The starting design is an antibody Fv modelled against a bacterial molybdopterin synthase sulfur carrier subunit. It sits across the target's strands and an adjoining loop, with the heavy chain making most of the contact. All structures and outcomes described here come from computation, and none has been measured.

Target sequence: MKLRILFFASLRDASGVGEKQMDVEPGQSVADLWQGVSAGFEQLPAKVLCAVNQEYVDNDYLLQEGDIEVAFFPPVTGG

Starting design: VH: QVQLVQSGAEVKKPGASVKVSCKAFGYDFTHRYMHWVRQAPGQGLEWVGWIYPLVGVTNYAQKFQGRVTMTRDTSISTAYMELSRLRSDDTAVYYCARLGKLTEFVSIWGQGTMVTVSS VL: DIQMTQSPSSVSASVGDRVTIACRASESIDKGVNWYQQRPGKAPQLLIYAASNLQSGVPSRFSGSGSGTDFTLTINSLQPEDFATYYCQQVYTTPYTFGGGTKLEIK

Here is the predicted structure of the unmutated complex.
Amino acid sequence: MKLRILFFASLRDASGVGEKQMDVEPGQSVADLWQGVSAGFEQLPAKVLCAVNQEYVDNDYLLQEGDIEVAFFPPVTGG
Amino acid sequence: QVQLVQSGAEVKKPGASVKVSCKAFGYDFTHRYMHWVRQAPGQGLEWVGWIYPLVGVTNYAQKFQGRVTMTRDTSISTAYMELSRLRSDDTAVYYCARLGKLTEFVSIWGQGTMVTVSS
Amino acid sequence: DIQMTQSPSSVSASVGDRVTIACRASESIDKGVNWYQQRPGKAPQLLIYAASNLQSGVPSRFSGSGSGTDFTLTINSLQPEDFATYYCQQVYTTPYTFGGGTKLEIK
Repeated sequence: MKLRILFFASLRDASGVGEKQMDVEPGQSVADLWQGVSAGFEQLPAKVLCAVNQEYVDNDYLLQEGDIEVAFFPPVTGG
Repeated sequence: QVQLVQSGAEVKKPGASVKVSCKAFGYDFTHRYMHWVRQAPGQGLEWVGWIYPLVGVTNYAQKFQGRVTMTRDTSISTAYMELSRLRSDDTAVYYCARLGKLTEFVSIWGQGTMVTVSS
Repeated sequence: DIQMTQSPSSVSASVGDRVTIACRASESIDKGVNWYQQRPGKAPQLLIYAASNLQSGVPSRFSGSGSGTDFTLTINSLQPEDFATYYCQQVYTTPYTFGGGTKLEIK
């Protein structure tokens, strides 16, 4: 399935990529997707916050048919 | 039950700023994007932007870039939209709106806040 | 920015009629279209998402179709509560622009 993958804030800055499109197999976890797309960028964190179709998901969320967008955000220590 | 409750109507003069609030009930406020949409009297809908309350990241329509600021206070489950340097064509009802279920876009709307800009 | 051209701007119809509303995107947006109903004085309500998926609680007389640039909302057997204004919205890329609206009036 085709996914639009978005990188926000420091993830965008560090990778030089704001958006890319990929073919992804259903049943892959968001964590596995992050590991794949962050490979080769040592300054990207191993753990990130994720949203699928503008809704929060845990990193172990399994991608499924109907998912069209995955957004990655840096971990926040805000508050 | 899920509900978005907005602040009351505002009357402003040109050049002023307005800050509209949107309080969320019945769900985890930080886990869904919050959209803002406006509608001038007798006109159609216009998308202003979104905020992701978990991280505070925003995305604005270019038309509003530099004049709009979206913020949130997660301790009271409240989103804010501030529009500065108001002009008469900013007169509109401003809605906050939240995503529904996963794979749905905006499905829950606040009641709207009328902002009138007049001299 | 992606322009959404909605037609007609208004339509008069009777209870029981079938109505079709069109929306055209200025560039391909796959199935990235939502449809909304707005009754006078009320906030919009989502009817259709991803071009053809019926939102929970929406009557089955509403349907959506299309992909790419040309999209339609169809209302079969109009009911009195269906007289409202309808909007398409592209949700493919920001800004998430709306069509100009279609006012559905009782004949």

Residues are numbered sequentially along each chain, not by an antibody scheme. Heavy-chain His31 and Tyr33 form backbone hydrogen bonds with target Tyr56 and Gln54, respectively, and heavy-chain Arg32 makes a salt bridge with target Glu55. Target Gln54 also hydrogen-bonds to heavy-chain His35 and light-chain Tyr96. Beside this polar centre, CDR-H2 covers a hydrophobic patch formed by target Phe8, Leu49, Tyr56 and Phe73. Each variant is compared with the reference, the best design so far.

The first variant changes light-chain tyrosine 96 to arginine, replacing a hydrogen-bond partner of target Gln54. Introducing this arginine is predicted to lower binding sharply, and the starting design remains the reference. No reliable bound arrangement emerges. A flexible, charged side chain is probably a poor substitute for a ring that holds its hydroxyl against the glutamine.

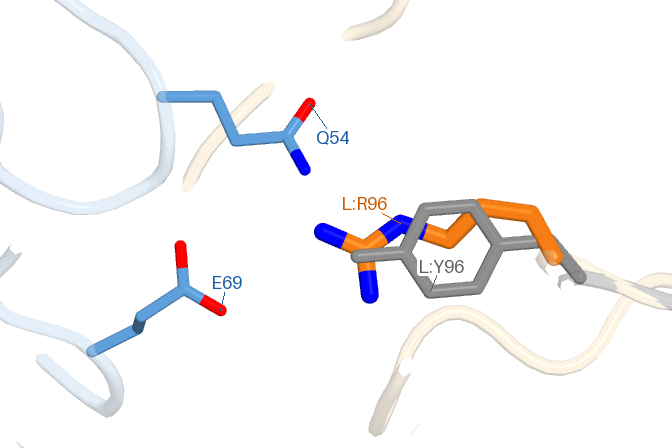
Light-chain tyrosine 96 to arginine is overlaid on the reference pose, with the old side chain gray, the new one orange, and target Gln54 and Glu69 blue. These views use one predicted model apiece and draw its polar contacts as dashes; the discussion ignores those that don't recur across predictions.

Heavy-chain leucine 102 to phenylalanine enlarges a CDR-H3 residue that rests against target Glu55 and Tyr61 and makes a backbone hydrogen bond to the glutamate. On this prediction, the replacement would make binding weaker, so it is dropped. The variant cannot be placed with confidence, perhaps because the ring is too bulky for the space beside the target loop.

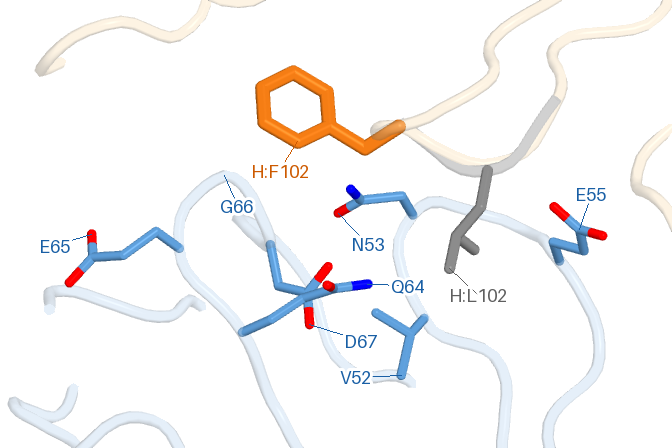
Heavy-chain leucine 102 to phenylalanine is shown near target Asn53, Glu55 and Gly66.

The next variant combines heavy-chain tyrosine 52 to phenylalanine with heavy-chain phenylalanine 105 to tyrosine. The old residues touch target Phe73 and Gln54, respectively. The computed call for the pair is that binding is up, and both replacements enter the reference. Heavy-chain Phe52 now contacts target Ala51, Tyr56 and Phe73, while heavy-chain Tyr105 has no persistent partner. Elsewhere, heavy-chain Glu104 comes close to the like-charged target Glu55. Losing the hydroxyl may let the ring at position 52 settle into the hydrophobic patch, although this variant does not separate the two effects.

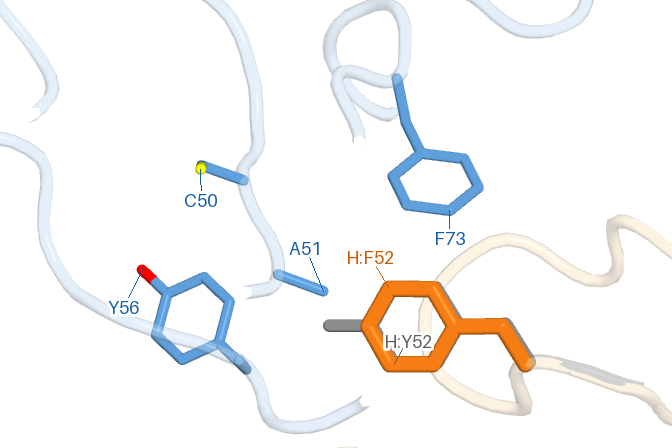
Heavy-chain tyrosine 52 to phenylalanine is shown with target Cys50, Ala51, Tyr56 and Phe73.

Heavy-chain phenylalanine 52 to tyrosine is then paired with heavy-chain leucine 54 to arginine. The phenylalanine lies against target Ala51, Tyr56 and Phe73, and the leucine against Tyr56. Introducing both is expected to lower binding greatly, and neither is kept. The model finds no convincing pose. Adding a hydroxyl and a charge to a largely nonpolar contact may be costly, but their shares of the loss are unknown.

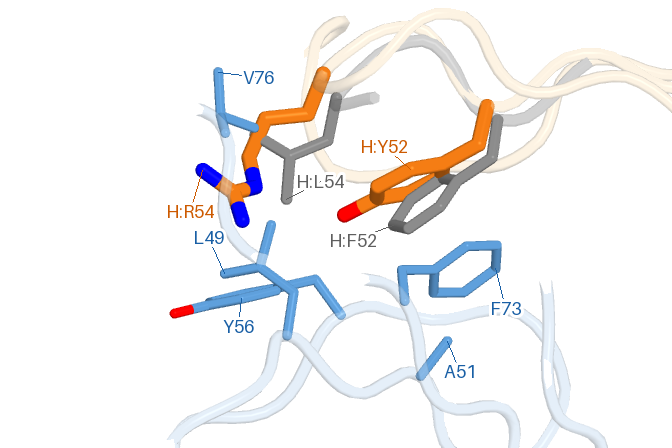
Heavy-chain phenylalanine 52 to tyrosine and leucine 54 to arginine are overlaid on the reference pose near target Leu49, Tyr56 and Phe73.

Heavy-chain glutamate 104 to asparagine alters the acidic residue lying near target Glu55. On this prediction, the replacement would make binding stronger, and it is carried forward. The asparagine makes no lasting contact with the target, so the gain probably comes from relieving repulsion between negative charges.

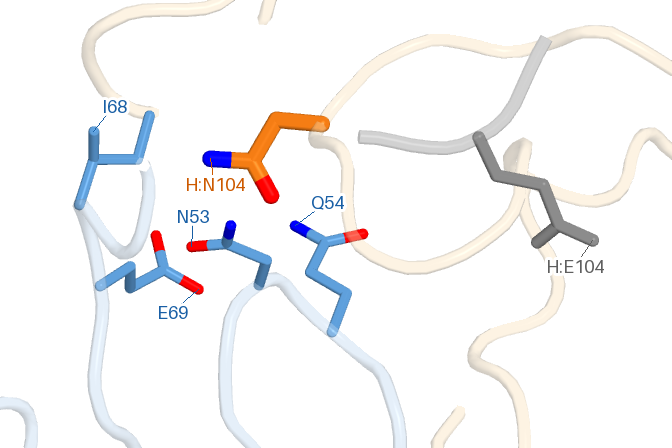
Heavy-chain glutamate 104 to asparagine is shown in the variant's pose with target Asn53, Gln54, Ile68 and Glu69.

Heavy-chain tyrosine 33 to serine comes together with heavy-chain valine 55 to methionine. The tyrosine contacts target Ala51, Gln54 and Phe73 in addition to its backbone hydrogen bond, and the valine touches target Leu49 and Phe73. Here the call is that predicted binding is far down, and the reference stands. No dependable complex is obtained. Serine could leave a gap and methionine could crowd the patch, and either or both may be responsible.

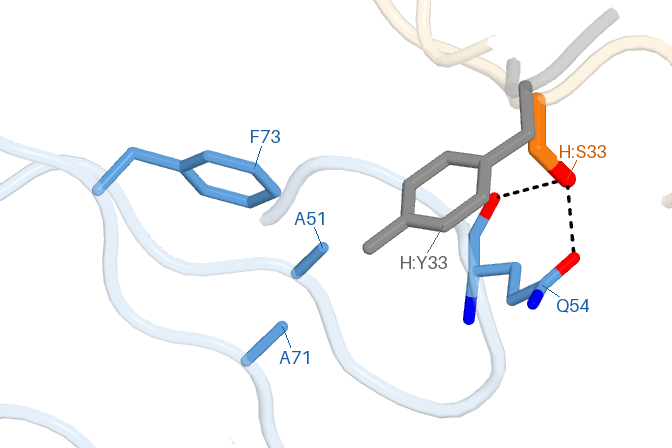
Heavy-chain tyrosine 33 to serine is shown with target Ala51, Gln54, Ala71 and Phe73.

Heavy-chain tryptophan 50 to methionine changes a CDR-H2 residue that leans on target Phe8. Introducing methionine is predicted to lower binding severely, so tryptophan stays. The resulting pose is uncertain. The broad, rigid indole probably offers an aromatic surface that a slender hydrophobic chain cannot reproduce.

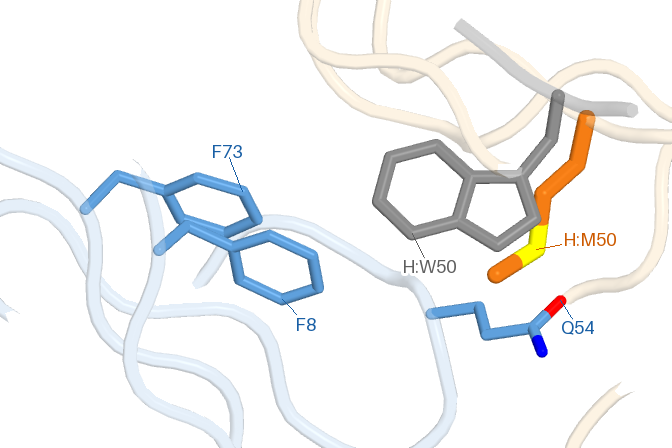
Heavy-chain tryptophan 50 to methionine is shown with target Phe8, Gln54 and Phe73.

Heavy-chain phenylalanine 52 to methionine replaces the ring that meets target Ala51, Tyr56 and Phe73. On this prediction, binding would be weaker, and the variant is set aside. Methionine reaches only Phe73. Heavy-chain Arg32 also loses its salt bridge to target Glu55, while heavy-chain Leu102 gains contact with target Asn53. A flat ring seems to span this patch better than a flexible chain.

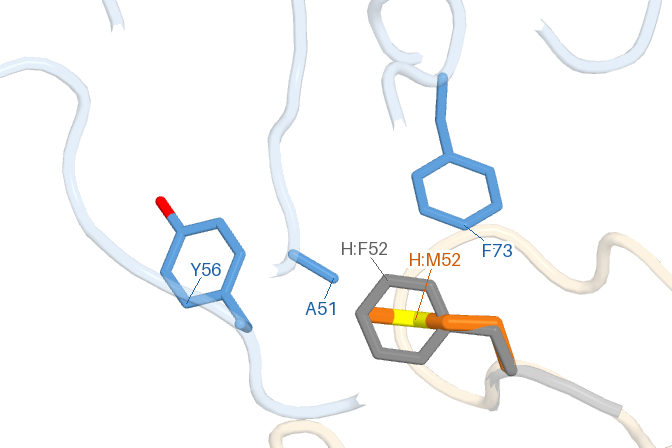
Heavy-chain phenylalanine 52 to methionine is shown with target Ala51, Tyr56 and Phe73.

Heavy-chain phenylalanine 52 to serine puts a small polar residue in place of the same ring, facing the same target residues. The computed call is that binding is steeply down, leaving the reference unchanged. There is no trustworthy pose to inspect, but serine presumably forfeits even the nonpolar contact that methionine retains.

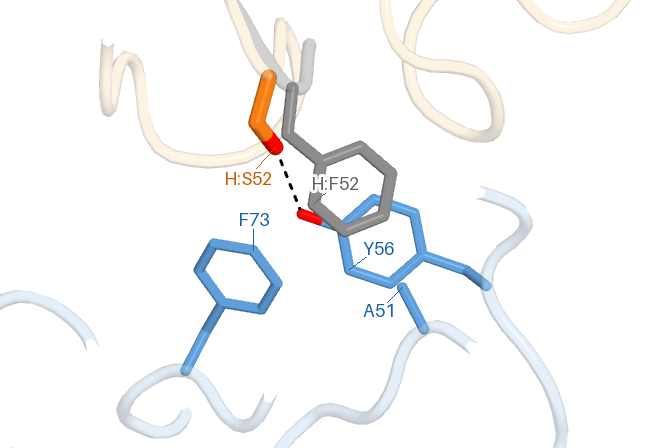
Heavy-chain phenylalanine 52 to serine is shown with target Ala51, Tyr56 and Phe73.

Heavy-chain leucine 102 to glycine removes a side chain that, in the current reference, only grazes target Asn53. Introducing glycine is predicted to raise binding, and this variant becomes the reference. The glycine brushes target Asn53, Gly66 and Ile68, and neighbouring heavy-chain Lys101 gains contact with target Glu69. Less bulk or greater backbone freedom may let CDR-H3 fit more closely, which would agree with the predicted loss for phenylalanine here.

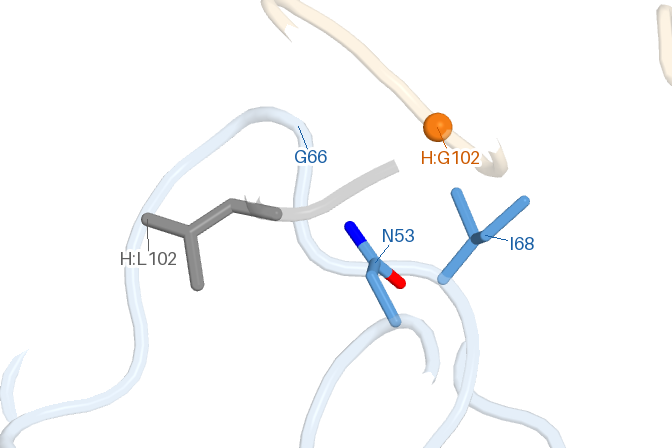
Heavy-chain leucine 102 to glycine is shown in the variant's pose with target Asn53, Gly66 and Ile68.

Heavy-chain tyrosine 33 to asparagine changes a residue that lies against target Gln54 and Phe73 and pairs with the glutamine's backbone. On this prediction, the replacement would make binding much weaker, and it is not adopted. The model gives no secure placement. Because asparagine could in principle make the same backbone bond, the loss suggests that the aromatic side chain itself matters.

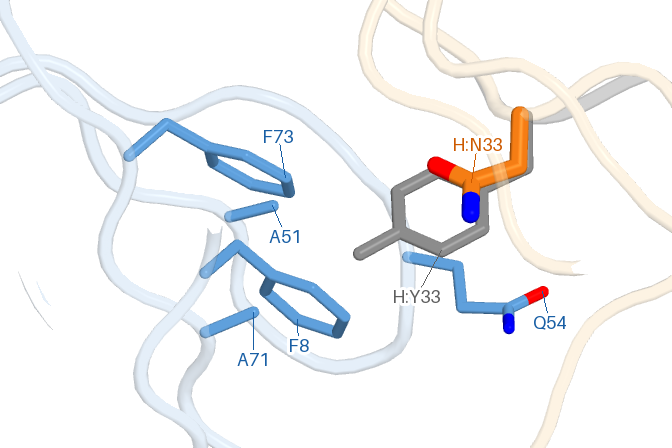
Heavy-chain tyrosine 33 to asparagine is shown with target Phe8, Ala51, Gln54 and Phe73.

Heavy-chain phenylalanine 52 to asparagine is combined with light-chain threonine 93 to arginine. The phenylalanine covers target Ala51, Tyr56 and Phe73, and the threonine hydrogen-bonds to target Arg4. The call for this pair is that modelled binding is far down, so the reference holds. The asparagine touches target Tyr56 and Phe73 and hydrogen-bonds to the tyrosine, but misses Ala51. The new arginine contacts target Arg4 without the hydrogen bond, and heavy-chain Leu54 picks up target Val76. Reduced hydrophobic cover and adjacent positive charges could each contribute.

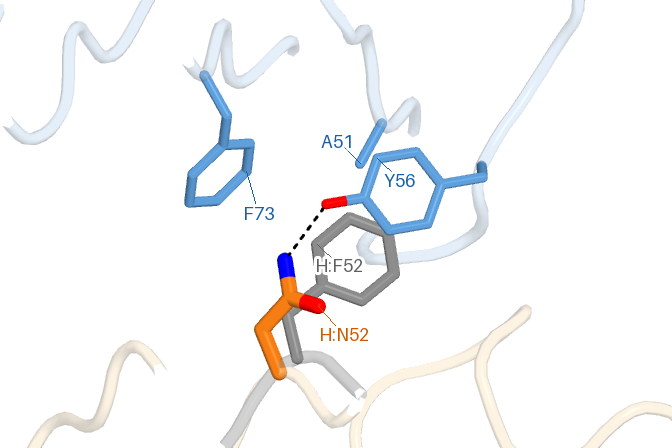
Heavy-chain phenylalanine 52 to asparagine is shown with target Ala51, Tyr56 and Phe73.

Heavy-chain threonine 103 to serine trims a residue in marginal contact with target Asn53 and Gly66. Introducing serine is expected to leave binding essentially intact, and the reference keeps threonine. Serine still skims target Gly66, suggesting that the methyl group contributes little.

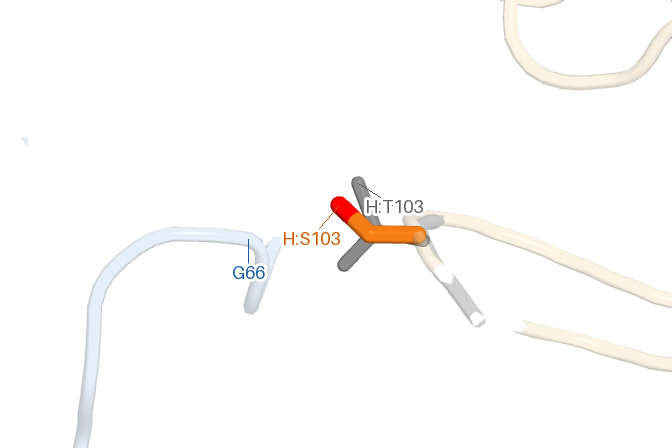
Heavy-chain threonine 103 to serine is shown with target Gly66.

Heavy-chain tyrosine 105 to proline alters a position with no consistent target contact. On this prediction, binding would be about the same, and the reference is retained. Proline likewise finds no partner, and the loop appears to tolerate its constrained backbone.

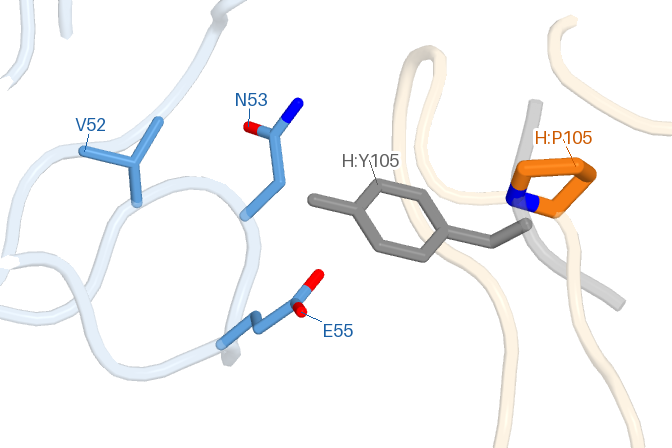
Heavy-chain tyrosine 105 to proline is shown with target Val52, Asn53 and Glu55.

Heavy-chain tyrosine 105 to histidine puts a smaller ring at the same unengaged position. The computed call is that binding is roughly flat, so tyrosine stays. Histidine also lacks a stable contact, which probably explains the tolerance. Heavy-chain Lys101 gains a backbone hydrogen bond to target Asn53, without evident benefit.

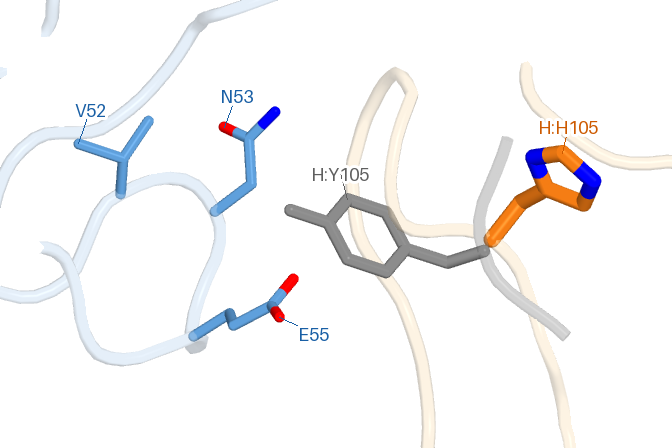
Heavy-chain tyrosine 105 to histidine is shown with target Val52, Asn53 and Glu55.

The best design overall carries four heavy-chain replacements: tyrosine 52 to phenylalanine, leucine 102 to glycine, glutamate 104 to asparagine and phenylalanine 105 to tyrosine. Its interface is modelled with confidence, and it is predicted to bind far better than the starting design.

Final design: VH: QVQLVQSGAEVKKPGASVKVSCKAFGYDFTHRYMHWVRQAPGQGLEWVGWIFPLVGVTNYAQKFQGRVTMTRDTSISTAYMELSRLRSDDTAVYYCARLGKGTNYVSIWGQGTMVTVSS VL: DIQMTQSPSSVSASVGDRVTIACRASESIDKGVNWYQQRPGKAPQLLIYAASNLQSGVPSRFSGSGSGTDFTLTINSLQPEDFATYYCQQVYTTPYTFGGGTKLEIK

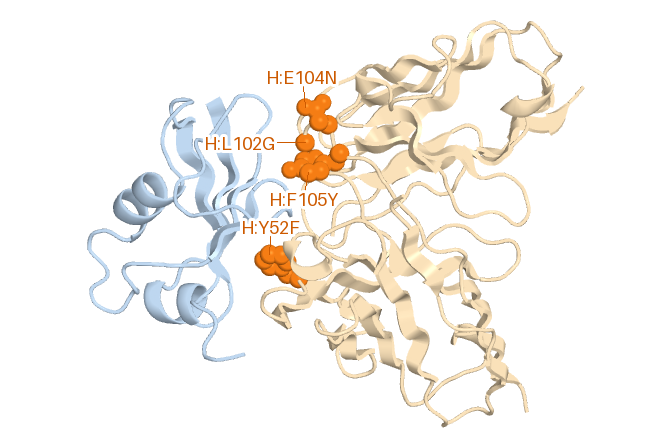
The final complex is shown with the target pale blue, the binder pale orange and the side chains that differ from the start as orange spheres.

Against this target, the predictions favor aromatic side chains over the hydrophobic patch: heavy-chain Trp50 on target Phe8, heavy-chain Tyr33 on target Gln54 and Phe73, and heavy-chain Phe52 across target Ala51, Tyr56 and Phe73. Heavy-chain Leu54, Val55 and Val57 complete this nonpolar cover, although none is varied alone. The favored design also keeps heavy-chain His35 and light-chain Tyr96 hydrogen-bonded to target Gln54, and light-chain Tyr92 and Thr93 to target Arg4.

Around the acidic residues, the predictions favor basic or neutral partners. Heavy-chain Arg32 and Lys101 form salt bridges with target Glu55 and Glu69, respectively, though the lysine also lies near target Arg4. In CDR-H3, glycine is preferred at position 102 and uncharged asparagine at 104, while 103 and 105 tolerate the replacements tried. The changes to avoid, on these predictions, are bulk at heavy-chain 102, negative charge beside target Glu55, arginine at light-chain 96, and loss of the rings at heavy-chain 33, 50 and 52.